A nanobody against a YdhG-like protein

The surface covered by this nanobody lay across several strands and adjoining loops of a YdhG-like domain-containing protein from Bacilli. It mixed aromatic and aliphatic side chains with small polar residues and scattered charges. All structures and outcomes described here were predicted by computation, and none was checked by experiment.

Target sequence: MDVLETYLTSIEDPVKQEKLRALFAAITKKFPDLVPVIKWNQPMFTAHETFIIGFSVSKPHFSVSPETKCLEQFADAIEKAGYSHTDNIFRIKWTEPIDQALIEDMIAFNLKDKAEMTRFWR

Starting nanobody: EVQLVESGGGVVQPGRSLRLSCAASGFTLSKHYMHWVRQAPGKGLEWIGNILDDGDTNYNPSLKSLVTISRDDSTNTLYLQMNSLRAEDTAIYYCARFDLRSFDLAYWGKGTLVTVSS

Predicted starting complex, target first:
């Protein structure tokens, strides 16, 4: 949480900051072996030196980057949650509820799918 | 083909201002996260800031009062405005495009040298 806390305190809007703090805390609690990394002002969680999930913040939303394979696996769930998406990310508006269970399921999928991986990316 | 070309560097006196340009081709600049990074002689890469696809900007806290990032969508050009330049701002300045597939800065320009010297 230390590196994540430095990132979170840089978010000036306290509502956005608290929403992400709650999400990152939930991720850390459920997946205590994930290693958080901030690179180029972009937070990510890694496992055994592989990328698991990343996040980007903007004014209307934040973006979630779970890699293309994971995004395809969960495409129906993303659509049912009402989130817009591309080939590589989906977006959660700050005015929308965060489907925490969906994000946790994506993390679990990536941890299992990449369990024997030795590369950072798929 | 993605290309980024920085320009506007040169020798400048301390206390002056300078605007660097980054001409982008092969992609629409406003659909991507764009970053400025610098490297001073003998030092590592230092992140300056970014501009996101929605126009929101973020800055290295140590530089926040000294720099402004903007873009002109009609010319597909990214800008870095630097004020109150100091000798420690001497560096090669790069623009770079964030790549969501690698979650990293994957496309870099060749850089433009700024030398702050009296």
């Amino acid at each position: 949480m230390d590196v994540l806390e430095t990132y979170l305190t840089s978010i000036e809007d306290p509502v956005k900051q608290e929403k992400l703090r709650a999400l990152f805390a939930a991720i850390t609690k459920k997946f205590p072996d994930l290693v958080p990394v901030i690179k180029w002002n972009q937070p990510m969680f890694t496992a055994h030196e592989t990328f698991i999930i990343g996040f980007s913040v903007s004014k209307p939303h934040f973006s979630v980057s779970p890699e293309t394979k994971c995004l395809e696996q969960f495409a129906d769930a993303i659509e049912k949650a009402g989130y817009s998406h591309t080939d590589n990310i989906f977006r959660i508006k700050w005015t929308e509820p965060i489907d925490q269970a969906l994000i946790e399921d994506m993390i679990a999928f990536n941890l299992k799918d990449k369990a024997e991986m030795t590369r950072f990316w798929r | 083909e993605v290309q980024l070309v920085e320009s506007g560097g040169g020798v400048v006196q301390p206390g002056r201002s300078l605007r660097l340009s980054c001409a982008a081709s092969g992609f629409t600049l406003s659909k991507h996260y764009m970053h400025w990074v610098r490297q001073a002689p003998g030092k590592g890469l230092e992140w300056i800031g970014n501009i996101l696809d929605d126009g929101d900007t973020n800055y290295n806290p140590s530089l926040k009062s000294l720099v402004t990032i903007s873009r002109d969508d009609s010319t597909n050009t990214l800008y870095l405005q630097m004020n109150s330049l100091r000798a420690e701002d001497t560096a090669i300045y790069y623009c770079a495009r964030f790549d969501l597939r690698s979650f990293d800065l994957a496309y870099w320009g060749k850089g433009t040298l700024v030398t702050v010297s009296s």

Residues were numbered sequentially along each chain, not by an antibody scheme. In the starting model, the binder's His35, Val37, Leu45, Trp47, Leu105 and Trp108 surrounded target Trp40. Phe103, in the binder's third complementarity-determining region (CDR3), lay across the target strands, while CDR2 met target Ser58, Lys59 and Arg91. Each mutant was made from, and compared with, the best design so far, called the incumbent.

The first mutant, p.Asp54Gln, replaced a CDR2 aspartate that hydrogen-bonded to target Ser58 and the backbone of Lys59. Predicted binding was essentially unchanged, and the substitution was not kept. The glutamine made no lasting contact, which suggested that the lost bonds contributed little, as is common where water competes for polar groups.

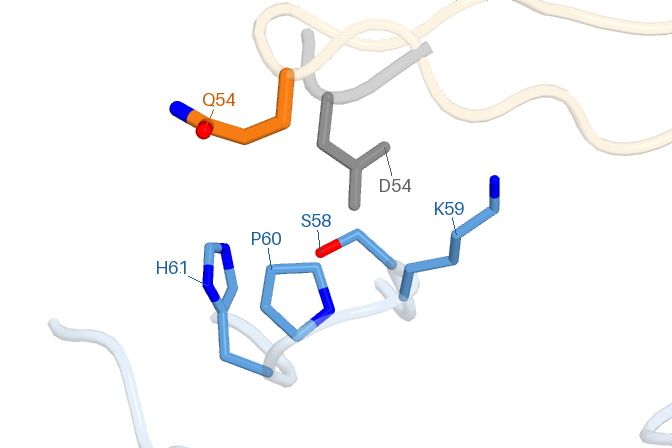
The p.Asp54Gln site beside target Ser58 and Lys59, with the old side chain gray, the new one orange and target residues blue. In every panel, a dashed line is a polar contact in that particular model; the text goes by what most predictions agree on, which may be fewer bonds.

In CDR3, p.Arg101Phe removed an arginine that only grazed target Asn88 and Trp121. Predicted binding was greatly reduced. The mutant could not be placed reliably on the target, and the arginine's slight contacts did not explain so large a loss.

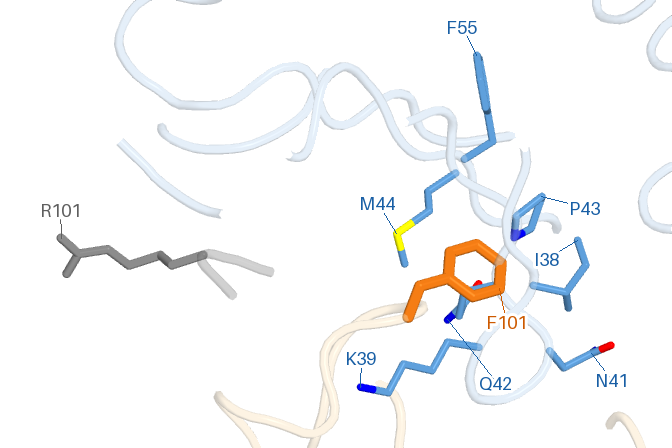
The p.Arg101Phe mutant laid onto the incumbent's pose, with target residues including Lys39, Gln42 and Met44.

The substitution p.Phe98Thr exchanged a CDR3 ring resting against target Gln42 for a small polar side chain. The modelled interaction got weaker, and no dependable pose emerged. Threonine probably lacked the reach and flat surface needed to cover the glutamine.

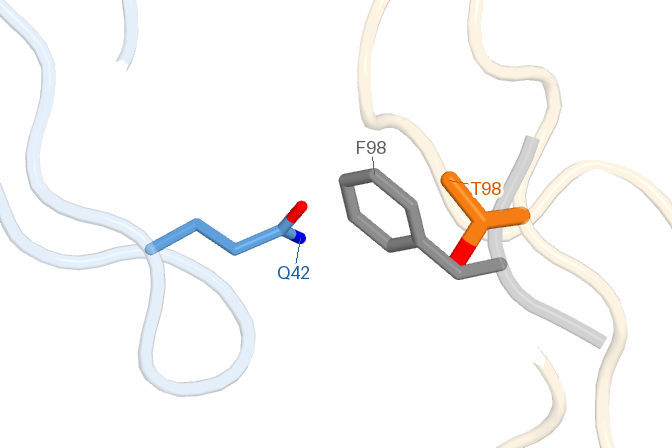
The p.Phe98Thr site with target Gln42.

Back in CDR2, p.Asp53Tyr replaced the salt-bridge partner of target Arg91. This mutant ranked worse. Its binding geometry was uncertain, but losing a negative charge near the arginine and adding a bulky ring were both plausible causes.

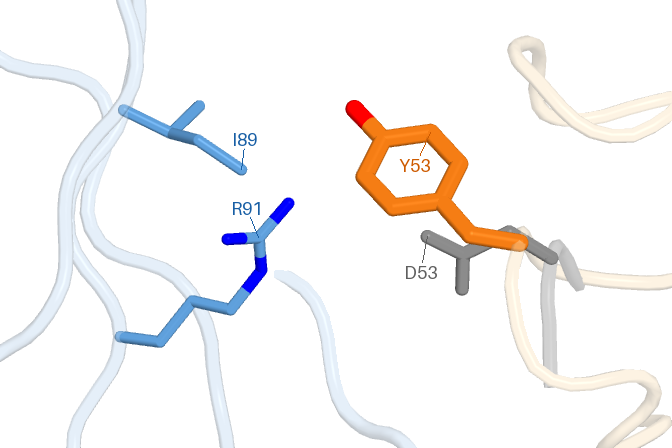
The p.Asp53Tyr site with target Ile89 and Arg91.

With p.Leu105Gly, CDR3 lost a side chain that lay against target Trp40. Predicted binding was much weaker, and the complex had no well-defined arrangement. Glycine may have both opened a gap beside the tryptophan and made the loop more flexible.

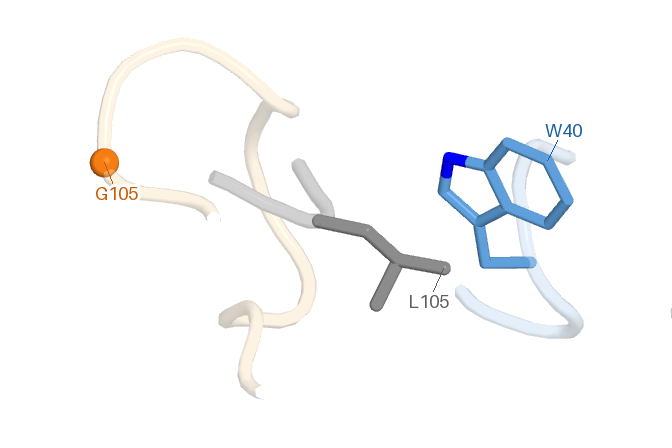
The p.Leu105Gly mutant laid onto the incumbent's pose beside target Trp40.

The neighbouring substitution, p.Asp104Leu, removed a carboxylate that formed a salt bridge with target Lys39 and a hydrogen bond to Trp40. It was predicted to diminish binding. No trustworthy pose was obtained, but leucine could supply neither polar interaction, which probably accounted for the loss.

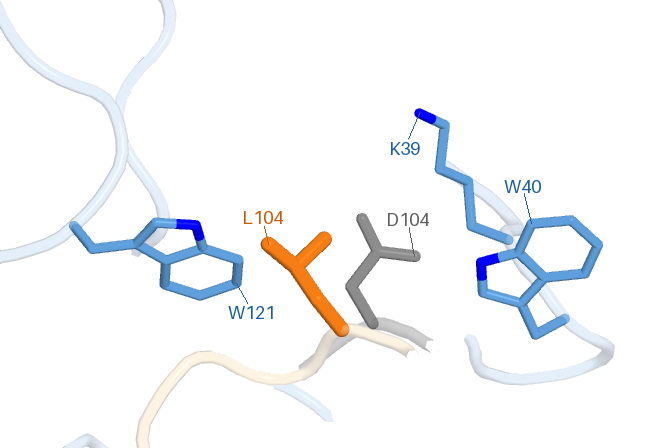
The p.Asp104Leu site with target Lys39, Trp40 and Trp121.

In CDR1, p.His35Leu altered another residue touching target Trp40. Predicted binding was reduced, and the binder's placement was uncertain. The flat, polar imidazole may have fitted this position in a way that a branched hydrocarbon could not.

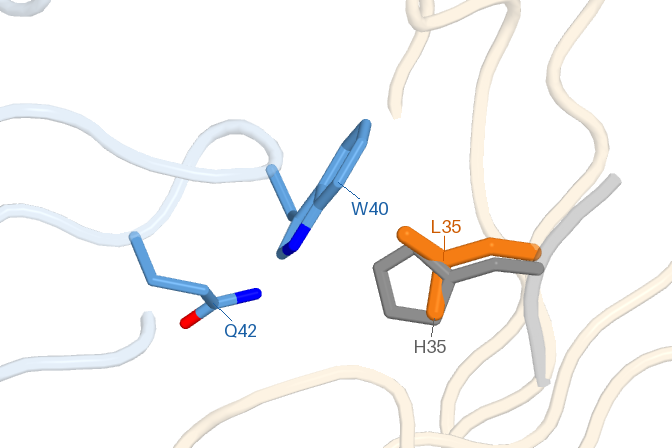
The p.His35Leu site with target Trp40 and Gln42.

Also in CDR1, p.Tyr33Trp enlarged an aromatic residue that leaned on target Ser56. The modelled interaction got much stronger, and this mutant became the incumbent. The tryptophan kept the Ser56 contact and also reached target Gln42 and Ser63. Its broader ring system probably covered the strand surface more completely, even though the residues it touched were polar.

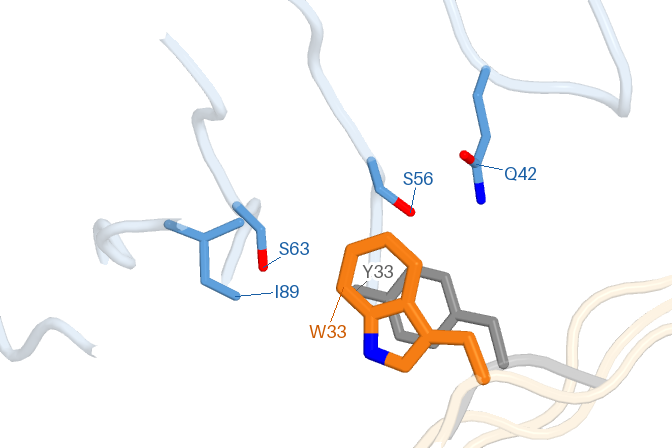
The p.Tyr33Trp site with target Gln42, Ser56, Ser63 and Ile89.

On the Trp33 background, p.Leu52Glu put a charge in place of a CDR2 leucine that contacted target Ser58. The mutant ranked worse. The glutamate made a hydrogen bond to target Ser56, but this apparently did not repay the lost packing and the cost of drawing a carboxylate out of water.

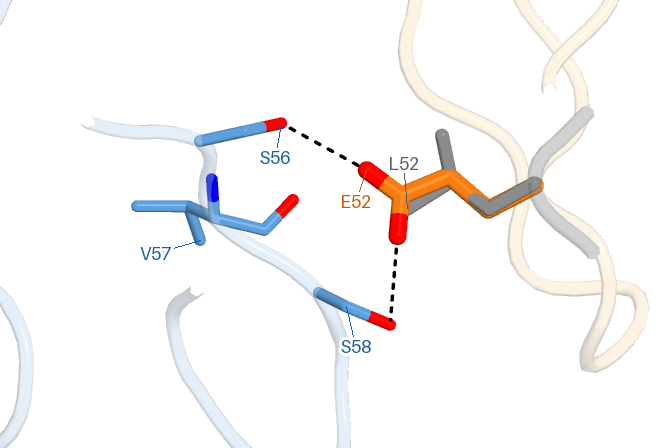
The p.Leu52Glu site with target Ser56, Val57 and Ser58.

Next, p.Asp53Leu replaced the aspartate paired with target Arg91 by a nonpolar residue of similar shape. Predicted binding was sharply reduced. The leucine only brushed Arg91. Elsewhere, binder Asp54 lost its hydrogen bond to target Ser58 and binder Phe103 lost contact with target Phe55, although binder Asp104 gained packing against target Lys39. Removing the aspartate seemed to disturb the interface well beyond its own position.

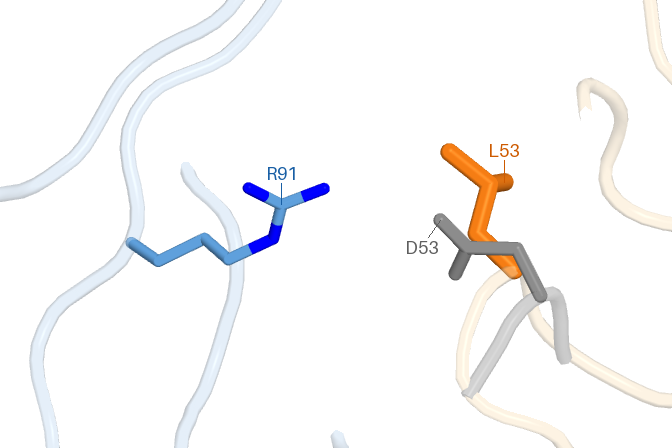
The p.Asp53Leu site with target Arg91.

The mutant p.Arg101Tyr changed the CDR3 arginine at the fringe of target Asn88 and Trp121. Predicted binding was weaker, and the tyrosine found no stable partner. Since phenylalanine had also fared poorly, the arginine's charge or flexibility may have mattered in a way that its contacts did not reveal.

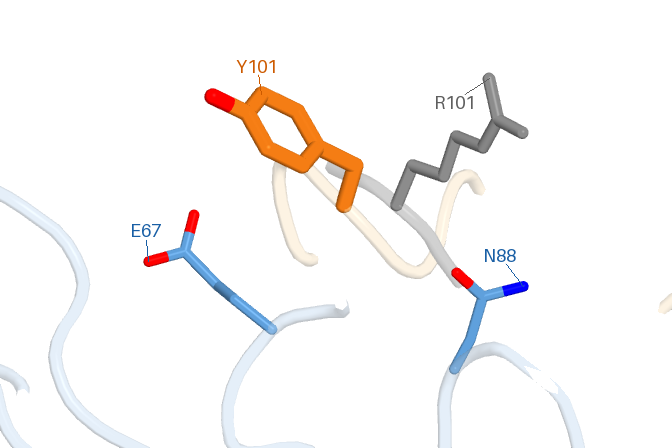
The p.Arg101Tyr site with target Glu67 and Asn88.

The substitution p.Leu100Ser shortened a CDR3 side chain that sat against target Asn88 and Ile89. Predicted binding stayed about the same, and the incumbent was retained. The serine hydrogen-bonded to Asn88, while the binder's Trp33, Asp53 and Asp54 lost their respective links to target Ser63, Arg91 and Ser58. The new bond may have offset these losses, or the lost contacts may have been worth little.

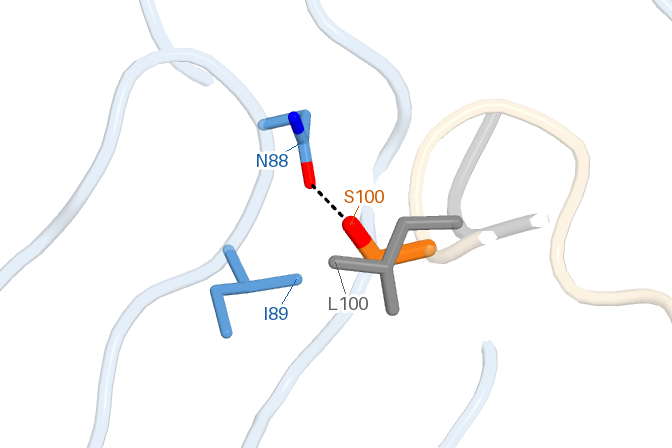
The p.Leu100Ser site with target Asn88 and Ile89.

The substitution p.Asp53Tyr then recurred, this time alongside Trp33, again removing the partner of target Arg91. It ranked far worse than the incumbent and gave no reliable pose. Together with the leucine mutant, this suggested that position 53 favored a small acidic residue over a larger, uncharged one.

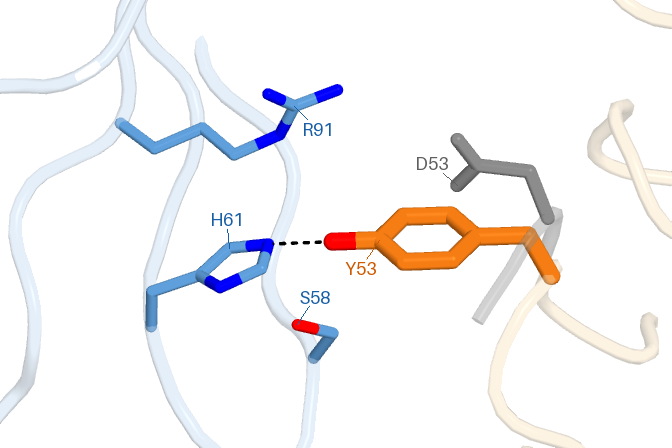
The p.Asp53Tyr site with target Ser58, His61 and Arg91.

In p.Ser102Val, the affected CDR3 residue lay against target Trp121 and hydrogen-bonded to it through the binder backbone. Predicted binding was improved, and Val102 joined Trp33 in the incumbent. Both interactions persisted and no new partner appeared. Valine probably offered the tryptophan a better nonpolar surface, and its branching may have steadied the backbone.

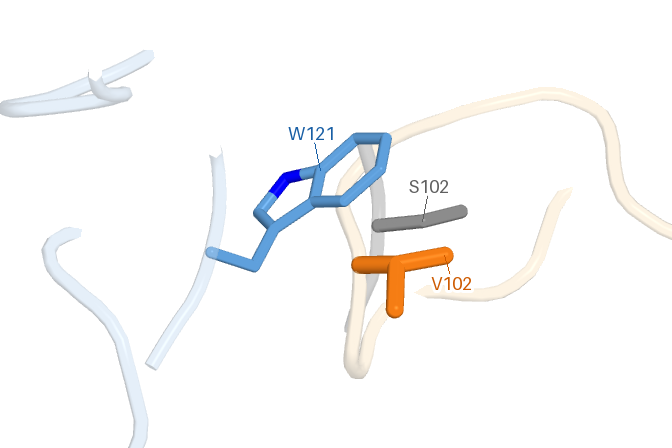
The p.Ser102Val site with target Trp121.

From this incumbent, p.Leu100Phe placed a ring where leucine had touched target Asn88 and Ile89. It was predicted to boost binding and was carried forward. The phenylalanine contacted target Ser56 and Ile89, and binder Arg101 settled against Asn88. The links made by binder Trp33, Asp53 and Asp54 to target Ser63, Arg91 and Ser58 disappeared, as they had with serine. Position 100 thus tolerated a small residue but appeared to profit from a ring that reached the strands.

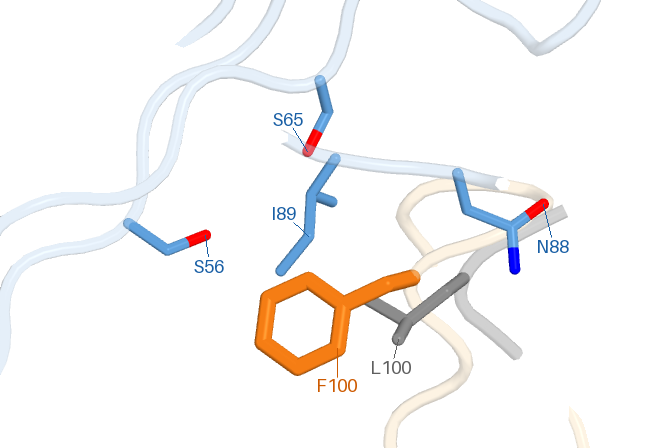
The p.Leu100Phe site with target Ser56, Ser65, Asn88 and Ile89.

With Trp33, Phe100 and Val102 in place, p.Leu52Glu again replaced the leucine beside target Ser58. The modelled interaction got weaker. This time the glutamate formed a hydrogen bond to target His61 and a salt bridge with Arg91. Binder Trp33 and Asp53 regained target Ser63 and Arg91, and binder Asp56 bonded to Ser58, while binder Arg101 lost its packing against Asn88. On both backgrounds, added polar contacts seemed a poor exchange for the leucine's nonpolar fit.

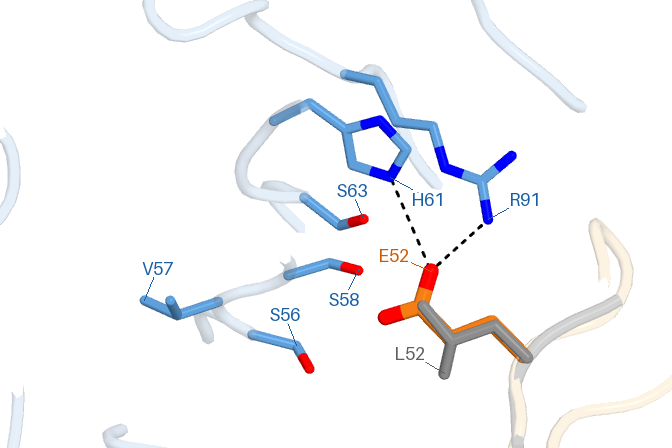
The p.Leu52Glu site, with the incumbent laid onto the mutant's pose, near target Ser58, His61 and Arg91.

The mutant p.Ala106Asp introduced a charge at a CDR3 position that had no persistent contact with the target. Predicted binding was much weaker. The aspartate did not engage the target either. Binder Trp33 and Asp53 recovered their contacts with target Ser63 and Arg91, binder Asp56 bonded to the backbone of target Lys59, and binder Arg101 no longer rested on Asn88. These shifts did not explain the loss, which may have arisen from strain within CDR3.

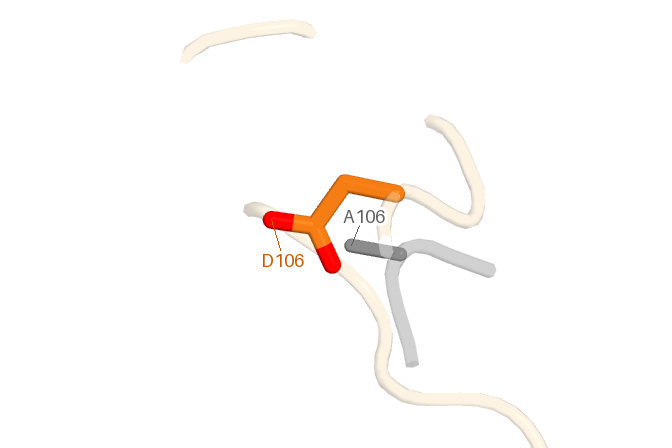
The p.Ala106Asp site, with no target residue close enough to be drawn.

In CDR2, p.Asp56Arg reversed the charge of a residue in glancing contact with target Lys59. The mutant ranked far worse, and the arginine held no steady contact. Repulsion from the lysine was a plausible cause, since charges act on each other without touching.

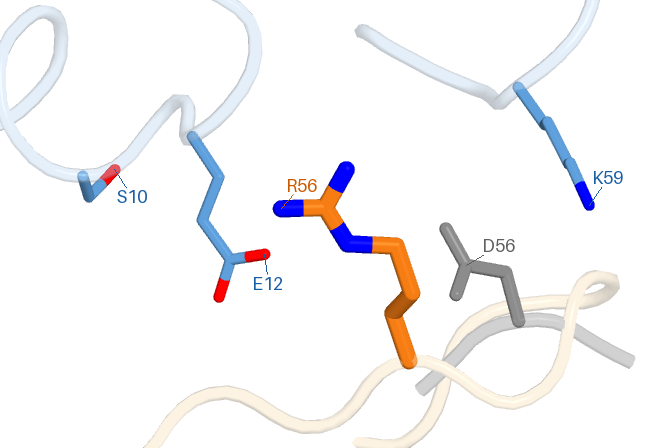
The p.Asp56Arg site with target Ser10, Glu12 and Lys59.

The best design overall was p.Tyr33Trp + p.Leu100Phe + p.Ser102Val. It ranked far better than the starting nanobody, and its interface was predicted with confidence.

Final nanobody: EVQLVESGGGVVQPGRSLRLSCAASGFTLSKHWMHWVRQAPGKGLEWIGNILDDGDTNYNPSLKSLVTISRDDSTNTLYLQMNSLRAEDTAIYYCARFDFRVFDLAYWGKGTLVTVSS

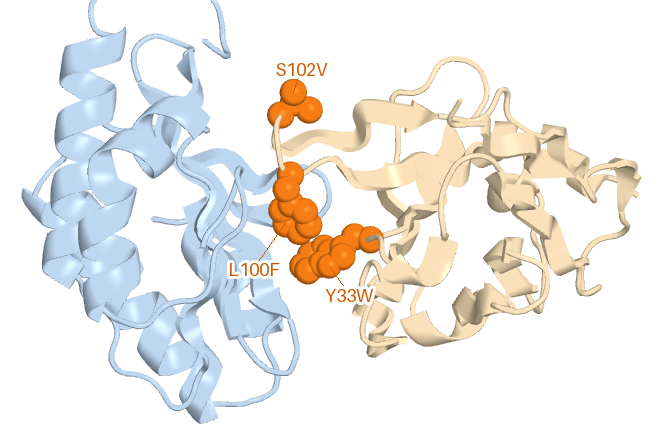
The final complex, with the target pale blue, the binder pale orange and the side chains changed by p.Tyr33Trp + p.Leu100Phe + p.Ser102Val as orange spheres.

For this target, the predictions favored broad aromatic cover of the strands. Binder Trp33 lay over Gln42 and Ser56, Phe98 against Gln42, and Phe100 against Ser56 and the loop residue Ile89. Binder Phe103, which was never varied, spanned the patch around target Met44, Phe51 and Phe55. The target's loop tryptophans were suited by largely nonpolar neighbours: Val102 for Trp121, and Leu105 with the unvaried framework residues Val37, Leu45, Trp47 and Trp108 for Trp40. Charge pairs completed the modelled interface, joining binder Asp104 to target Lys39 and the unvaried Lys64 to target Glu12.

The predictions also favored keeping the binder's His35, Asp53, Asp56, Arg101 and Ala106, although their direct contacts in the final model were modest or absent, whereas Asp54 tolerated glutamine. The changes they disfavored were shrinking the side chain at 98 or 105, placing an acid at 52 or 106, putting leucine at 35 or an aromatic ring at 101, making 53 or 104 hydrophobic, and bringing a positive charge to 56, near target Lys59.